Mutations in an antibody Fv against a PemK/MazF family toxin

The target was a type II toxin-antitoxin system PemK/MazF family toxin from Bacilli: MKVSKGEVFNCVIGENLGHEQCDTRPVVVISSSFINCRTSTILVAPLSTNVVKKTIIKNGREREVLRFSTQVLLRPNEYNFLSAESVVKLDQLKTVSKDRLLAKLGNLDISTIKFLDKKICQYLDIE

The starting binder was an antibody Fv: VH: QVQLVQSGAEVKKPGSSVKVSCKASGYTYDRAIVSWVRQAPGQGLEWIGGILIIADLIWYNAKFQGRVTITVDKSTTTAYMELSSLRSEDTAVYFCARIEFGLERIRNEVWGQGTTVTVSS VL: DIQMTQSPSSLSASVGDRVTITCKASQSIFQNLAWYQQKPGKAPKFLIYAISNRASGVPDRFSGSGSGTDFTLTISSLQPEDFATYFCQQRTSSPWTFGQGTKLEIK

This is the structural model for those sequences.
């Protein structure tokens, strides 16, 4: 199964054995496409529709920004597979088996992928 | 394409168990979910549980936990649903549905013909 | 559990009419919404997945739309074979609940 960085899949998240609940949500493939084809597991970041914002003062004016710097906003007018405004949660990176991937939903554009990488480096304190 | 054939109708006493089979025939894809759904007479659809076959991940509706067991025999492409401690309110038609995934979209979703289970004293 | 509420519960319409059926989820279900058609004595027939994608062989008079928690199935010009009961289903969180159904009857 071929899985590329920046692809978005519907994915089964959470423990299944001995549990009553299972959650299915979109994930963004973060790990490199080259490595993904050679492994059974991949690194993903989940999406959430729980978008939390805060007001800051910049240049004397109020601006609304995401509350958490480890999140990246995706808008449904940019990505038609989204039903609502969503965030990529980079503080919740997870390794999953490719077997947990359901339908592919779409792709992030290259500028968004680069922005995710930058945010991941910031989160990990990498220059 | 893929067809699902379920086992025949059953009449059961309260307190007994029933095991419904769902055999997939034709060419099947490895990446599939089998879902079990029931419909009581004159009522809507009620999800019982499901299995993502390739990952061996199983989900149950909490309403049925402890009474339902879902299994798959991969060698015969047959899924099973067993419901124990039967009650009269378990009288329903039981359906299986198979959702097959390609790389880019759902390739197919098919439903079995249904299995009528009647629980009566 | 995520509750799926359909509206209306029943509807009378004539051949050629445009019909809309709504489905409201009690919380966000992302894009994990499917629609089914069921005729008496038959298994449900898969119509729509991921809000708006038609299953193979489904006529283009069937369309799905929606966002957030509010979803709509539209039949643009009813045909005699469309009189049935319609169900929505969410597939985000177990149990994968169905709406209560909408019975579409001939007027």
């Amino acid at each position: 199964m071929k899985v590329s960085k920046g692809e978005v899949f519907n994915c089964v998240i959470g423990e299944n054995l001995g549990h009553e609940q299972c959650d299915t949500r979109p994930v963004v493939v973060i790990s490199s496409s080259f490595i993904n084809c050679r492994t059974s597991t991949i690194l993903v970041a989940p999406l959430s529709t729980n978008v939390v914002k805060k007001t800051i003062i910049k240049n004397g004016r109020e601006r609304e920004v995401l509350r958490f710097s480890t999140q990246v906003l995706l808008r449904p007018n940019e990505y038609n597979f989204l039903s609502a405004e969503s965030v990529v949660k980079l503080d919740q990176l997870k390794t999953v088996s490719k077997d947990r991937l359901l339908a592919k939903l779409g792709n992030l554009d290259i500028s968004t992928i680069k922005f995710l990488d930058k945010k991941i480096c910031q989160y990990l304190d990498i220059e | 394409q893929v067809q699902l054939v379920q086992s025949g109708a059953e009449v059961k006493k309260p307190g007994s168990s029933v095991k419904v089979s769902c055999k997939a025939s034709g060419y099947t894809y490895d990446r599939a979910i089998v879902s079990w759904v029931r419909q009581a007479p004159g009522q809507g659809l009620e999800w019982i549980g499901g299995i993502l076959i390739i990952a061996d991940l199983i989900w149950y509706n909490a309403k049925f936990q402890g009474r339902v067991t879902i299994t798959v025999d991969k060698s015969t492409t047959t899924a099973y649903m067993e419901l124990s401690s039967l009650r009269s309110e378990d009288t329903a038609v039981y359906f299986c549905a198979r959702i097959e995934f390609g790389l880019e979209r759902i390739r197919n979703e098919v439903w079995g013909q249904g299995t009528t289970v009647t629980v009566s004293s | 559990d995520i509750q799926m509420t359909q509206s209306p519960s029943s509807l009378s319409a004539s051949v050629g009419d445009r019909v809309t059926i709504t489905c409201k989820a009690s919380q966000s279900i992302f894009q994990n919404l499917a629609w089914y058609q069921q005729k008496p004595g038959k298994a449900p027939k898969f119509l729509i997945y991921a809000i708006s994608n038609r299953a193979s062989g489904v006529p283009d008079r069937f369309s799905g739309s929606g966002s957030g928690t509010d979803f709509t199935l539209t039949i643009s010009s009813l045909q005699p074979e469309d009189f049935a009961t319609y169900f929505c289903q969410q597939r985000t969180s177990s149990p994968w609940t169905f709406g209560q159904g909408t019975k579409l009857e001939i007027k």

Binder residues are marked HC or LC for the heavy or light chain, unmarked residues belong to the target, and numbering is sequential along each chain. At the site, the HC lay mainly against Asp99 to Leu102, while the LC met Asn10, Gln21 to Pro26, Leu47 to Thr49 and Ser83. Nothing was measured: the structures were predicted, and every outcome came from comparing their computed interface scores. Each trial was made from, and judged against, the parent sequence, meaning the best design so far.

Trial 1. HC p.Arg31Tyr replaced a CDR-H1 arginine that rested against Met1 and hydrogen-bonded to the Leu101 backbone. Predicted binding was greatly reduced. The complex could not be modelled reliably, so we can only suppose that a rigid ring was a poor substitute for a long, flexible hydrogen-bond donor.

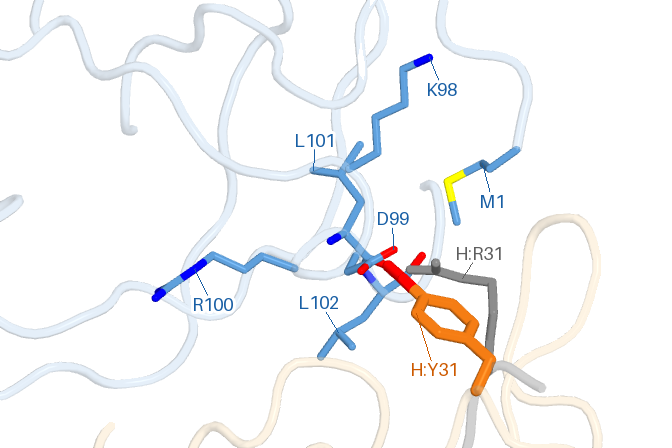
HC p.Arg31Tyr is shown near Met1 and Lys98 to Leu102, with the old side chain gray, the new one orange and target residues blue. Throughout, dashed lines are the polar contacts of just the one model drawn; the discussion ignores those that don't recur across predictions.

Trial 2. LC p.Ser93Lys changed a CDR-L3 serine that hydrogen-bonded to Gln21. The variant was far superior by the score and became the parent sequence. The lysine lay along Asp23, while LC Gln31 gained a hydrogen bond to Asn10 and LC Ser94 settled against Cys22. A long, positive side chain beside an aspartate, together with these neighboring gains, probably outweighed repulsion from nearby Arg25.

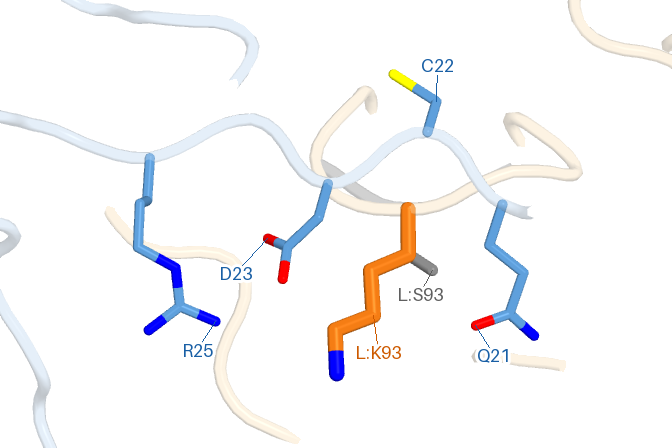
LC p.Ser93Lys is shown with Gln21, Cys22, Asp23 and Arg25.

Trial 3. In CDR-H2, HC p.Ile58Lys put a charge where isoleucine had only grazed Asn16 and His19. Predicted binding was essentially unchanged, and the mutation was not kept. The lysine just brushed Glu20, apparently too lightly for the opposite charges to matter.

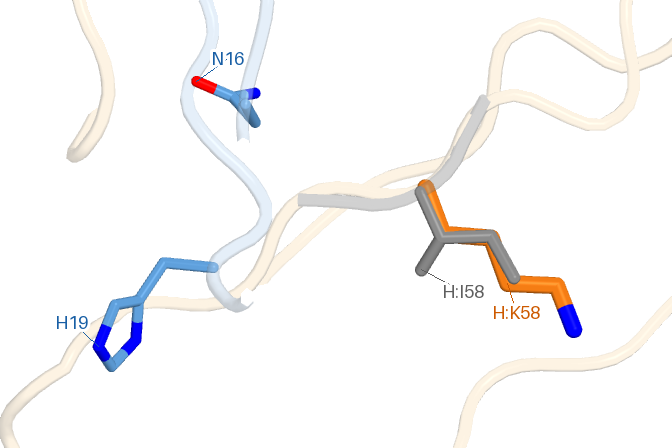
HC p.Ile58Lys is shown with Asn16 and His19.

Trial 4. HC p.Gly102Leu added a side chain at a CDR-H3 position with no consistent target contact. The score stayed about level, so the parent sequence stood. The leucine skimmed the target's Leu102 and Ala103, and LC Ser28 packed against Thr49, but HC Arg31 lost a salt bridge to Asp99. These changes may have cancelled out, or each may have mattered little.

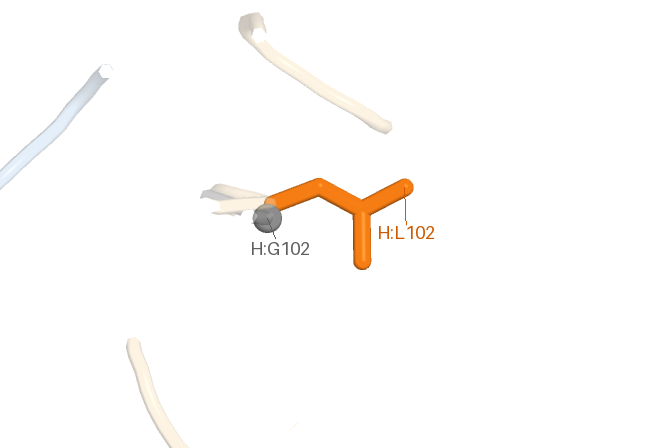
HC p.Gly102Leu is shown with no target residue close enough to be drawn.

Trial 5. LC p.Ser28Lys lengthened a CDR-L1 residue that hydrogen-bonded to Thr49. This design was far inferior by the score. The lysine leaned on Thr49 without that bond, LC Gln31 exchanged its bond to Asn10 for contact with Phe81, LC Ser67 met Ser83, and LC Ser94 stopped packing against Cys22. The small hydroxyl had probably helped to position the LC.

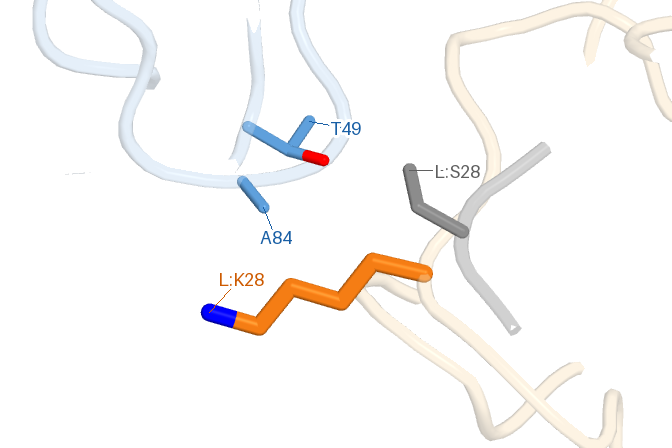
LC p.Ser28Lys is shown with Thr49 and Ala84.

Trial 6. HC p.Ile58Val shortened the isoleucine at the fringe of Asn16 and His19. There was no appreciable change in predicted binding, and isoleucine stayed. Valine made only glancing contact with Gly18 and Glu20. Taken with the lysine result, this suggested that the side chain here contributed little.

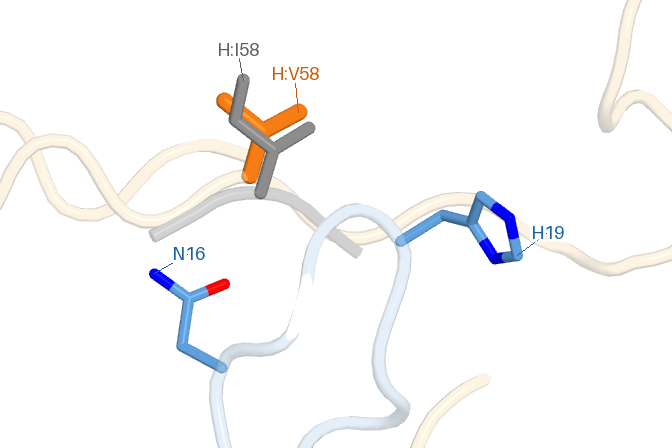
HC p.Ile58Val is shown with Asn16 and His19.

Trial 7. LC p.Asn32Tyr replaced a CDR-L1 asparagine that hydrogen-bonded to Asn10 and the Thr24 backbone. Predicted binding was sharply reduced. Tyrosine bonded to the Asn10 backbone and pressed against Asn10, Pro26 and Leu105, but the link to Thr24 was gone. HC Leu52 and HC Leu57 gained packing, whereas HC Arg31 lost its bonds to Lys98 and Asp99, and HC Ala55 left Asp99. The ring may have shifted the whole Fv, at a cost the added contacts did not repay.

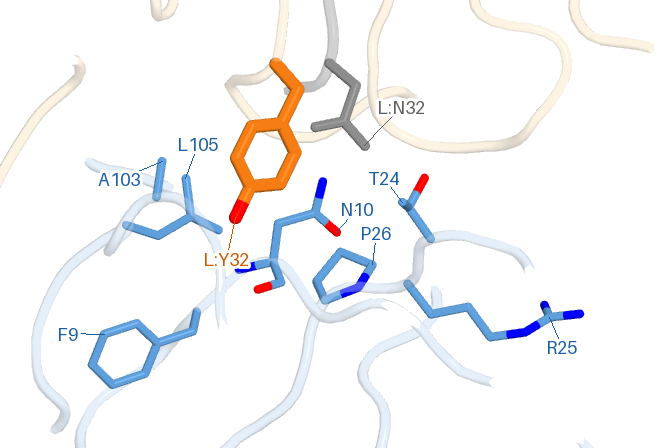
LC p.Asn32Tyr is shown with Asn10, Thr24, Pro26 and Leu105 among its neighbors.

Trial 8. LC p.Phe30Met removed a CDR-L1 ring that nestled among Arg25, Pro26, Leu47, Ser48 and Thr49, at a position whose backbone bonded to Ser83. The result was a large reduction in predicted binding. No dependable arrangement of the complex emerged. Methionine is hydrophobic too, so the ring's breadth and rigidity were probably what counted.

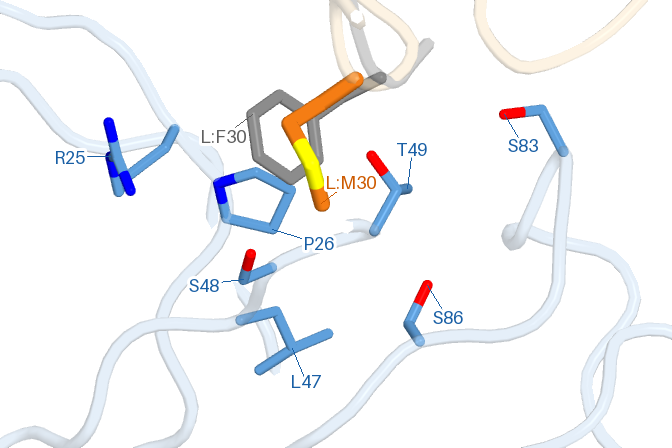
LC p.Phe30Met is shown with Arg25, Pro26, Leu47 to Thr49 and Ser83.

Trial 9. LC p.Phe30Glu put an acid in place of the same ring, between the Arg25 and Leu47 strands. By the score it was far inferior to the parent sequence, and its placement was again uncertain. Any attraction to Arg25 presumably could not make up for lost packing and a partly buried charge.

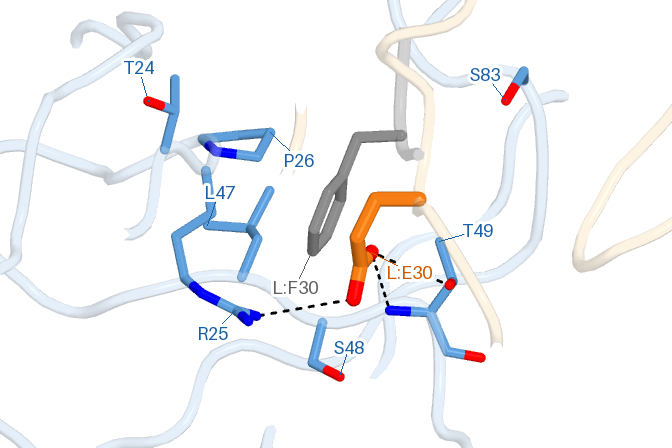
LC p.Phe30Glu is shown with Thr24 to Pro26, Leu47 to Thr49 and Ser83.

Trial 10. LC p.Asn32Ser shortened the residue bridging Asn10 and the Thr24 backbone. Predicted binding was strongly reduced. Serine held on to Asn10 but not Thr24. LC Gln31 lost its bond to Asn10 and LC Ser94 its bonds to Cys22, although LC contacts with Phe81 and Ser83 appeared. Since a larger and a smaller residue both lost Thr24, asparagine's particular reach seemed important.

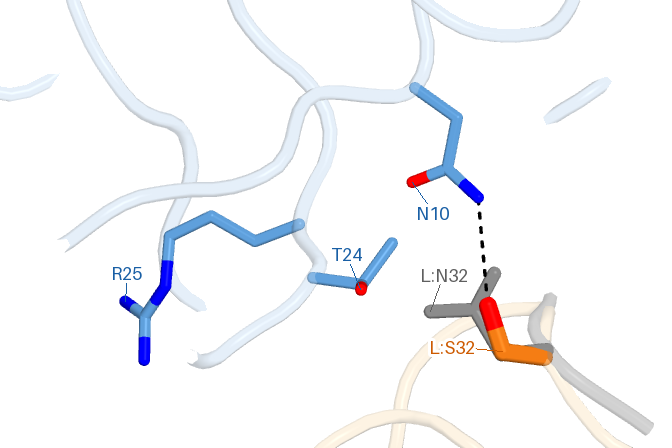
LC p.Asn32Ser is shown with Asn10, Thr24 and Arg25.

Trial 11. HC p.Leu103Glu/LC p.Thr92Ser changed a CDR-H3 leucine that touched Met1 and a CDR-L3 threonine paired backbone to backbone with Thr24. Predicted binding was improved, and both mutations entered the parent sequence. HC Glu103 came just within reach of Lys104, while LC Ser92 kept the pairing and added a side-chain hydrogen bond to the Thr24 backbone. The new bond, the complementary charge or both may have helped, but neither mutation was tried alone.

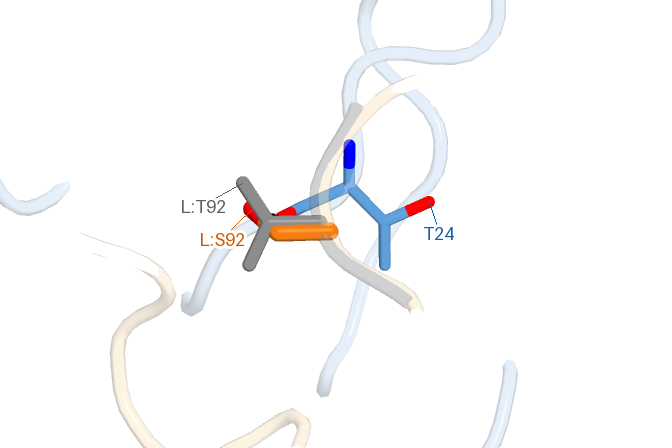
LC p.Thr92Ser is shown with Thr24.

Trial 12. HC p.Arg31Ser cut back the arginine that contacted Met1 and the Leu101 backbone. This variant was inferior by the score. Serine scarcely reached Leu101, and the Met1 contact disappeared. As with tyrosine, the likely shortfall was the loss of a flexible side chain able to pack and donate a hydrogen bond at once.

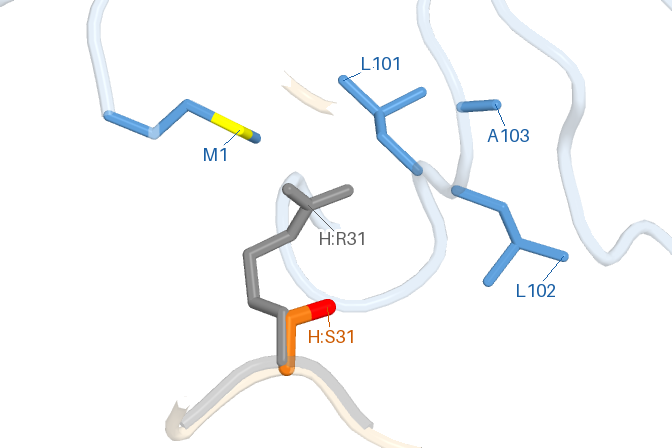
HC p.Arg31Ser is shown with Met1 and Leu101 to Ala103.

Trial 13. HC p.Ile54Thr/LC p.Asn32Tyr altered a CDR-H2 isoleucine lying against Asp99 and the asparagine bonded to Asn10 and Thr24. Predicted binding was greatly reduced, and the model was too uncertain to interpret. The tyrosine had been costly by itself and might explain the result, leaving the threonine's effect unknown.

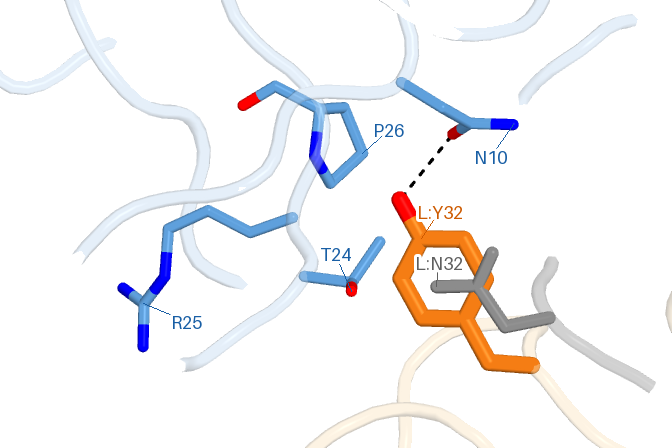
LC p.Asn32Tyr is shown with Asn10 and Thr24 to Pro26.

Trial 14. HC p.Ile106Glu/LC p.Ser92Tyr replaced a CDR-H3 isoleucine that grazed Ala103 and the serine bonded to the Thr24 backbone. The pair proved far inferior by the score and gave no trustworthy structure. A ring might have crowded the backbone pairing, but its effect could not be separated from the glutamate's.

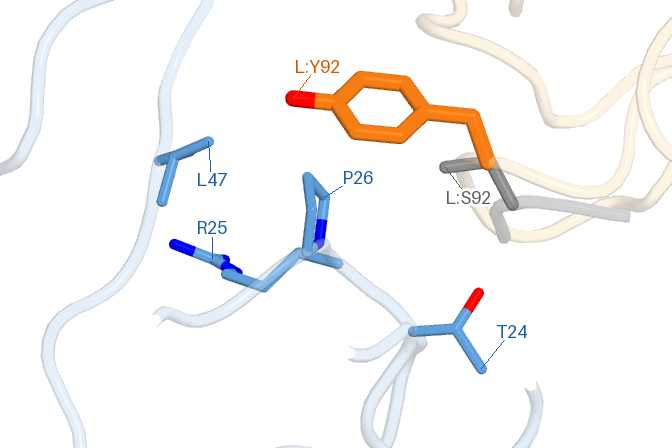
LC p.Ser92Tyr is shown with Thr24 to Pro26 and Leu47.

Trial 15. LC p.Ile51Phe enlarged a CDR-L2 residue that rested on Ser83. Predicted binding was improved, and the mutation was kept. Phenylalanine spread across Phe81, Leu82 and Ser83, and framework LC Phe71 also came against Ser83. Broader coverage of this partly hydrophobic loop was the likely benefit.

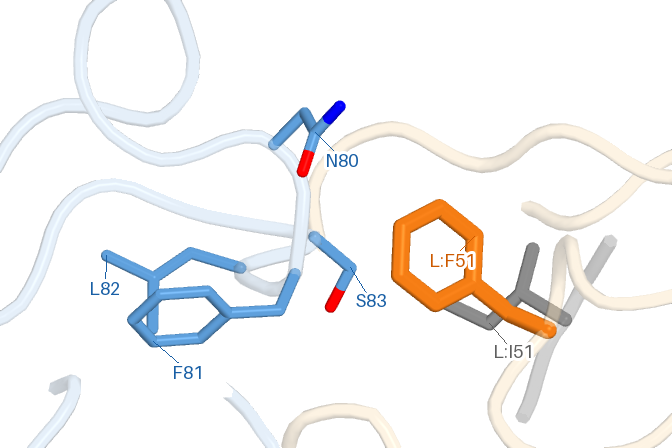
LC p.Ile51Phe is shown with Asn80, Phe81, Leu82 and Ser83.

The best design overall carried HC p.Leu103Glu and LC p.Ile51Phe/p.Thr92Ser/p.Ser93Lys. It was far superior to the start by the score, and its interface was predicted with confidence.

Its sequence was: VH: QVQLVQSGAEVKKPGSSVKVSCKASGYTYDRAIVSWVRQAPGQGLEWIGGILIIADLIWYNAKFQGRVTITVDKSTTTAYMELSSLRSEDTAVYFCARIEFGEERIRNEVWGQGTTVTVSS VL: DIQMTQSPSSLSASVGDRVTITCKASQSIFQNLAWYQQKPGKAPKFLIYAFSNRASGVPDRFSGSGSGTDFTLTISSLQPEDFATYFCQQRSKSPWTFGQGTKLEIK

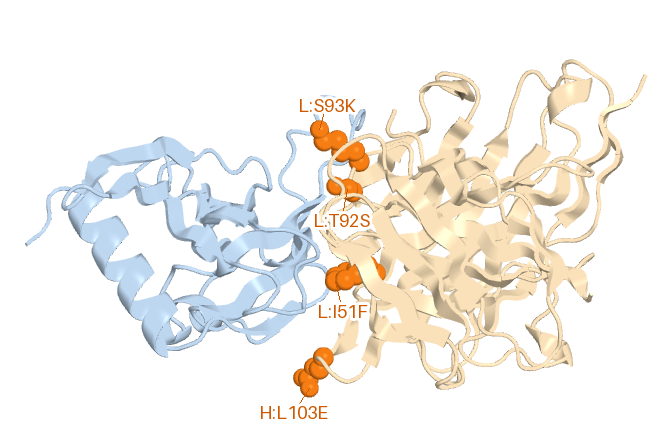
The final complex is shown with the target pale blue, the binder pale orange and the side chains that differ from the start as orange spheres.

So what did this target want from a binder? On the LC, the predictions favored aromatic rings at LC Phe30, against Pro26 and Leu47, and at LC Phe51, over the Phe81 loop. They favored compact hydrogen-bonding residues at LC Ser28, facing Thr49, and LC Asn32, bridging Asn10 and Thr24. In CDR-L3, they favored a long, basic LC Lys93 beside Asp23, flanked by serines pairing with the backbone of Thr24 and Cys22.

On the HC, they favored a long donor at HC Arg31. Hydrophobic residues covered the target's Leu102 and Val12, and acidic CDR-H3 residues faced Lys104, though their individual worth was not isolated. HC positions 58 and 102 tolerated what was tried. The changes to avoid, by these predictions, were removing the ring at LC 30, resizing LC 32, placing lysine at LC 28, putting tyrosine or serine at HC 31 and, less certainly, adding bulk at LC 92.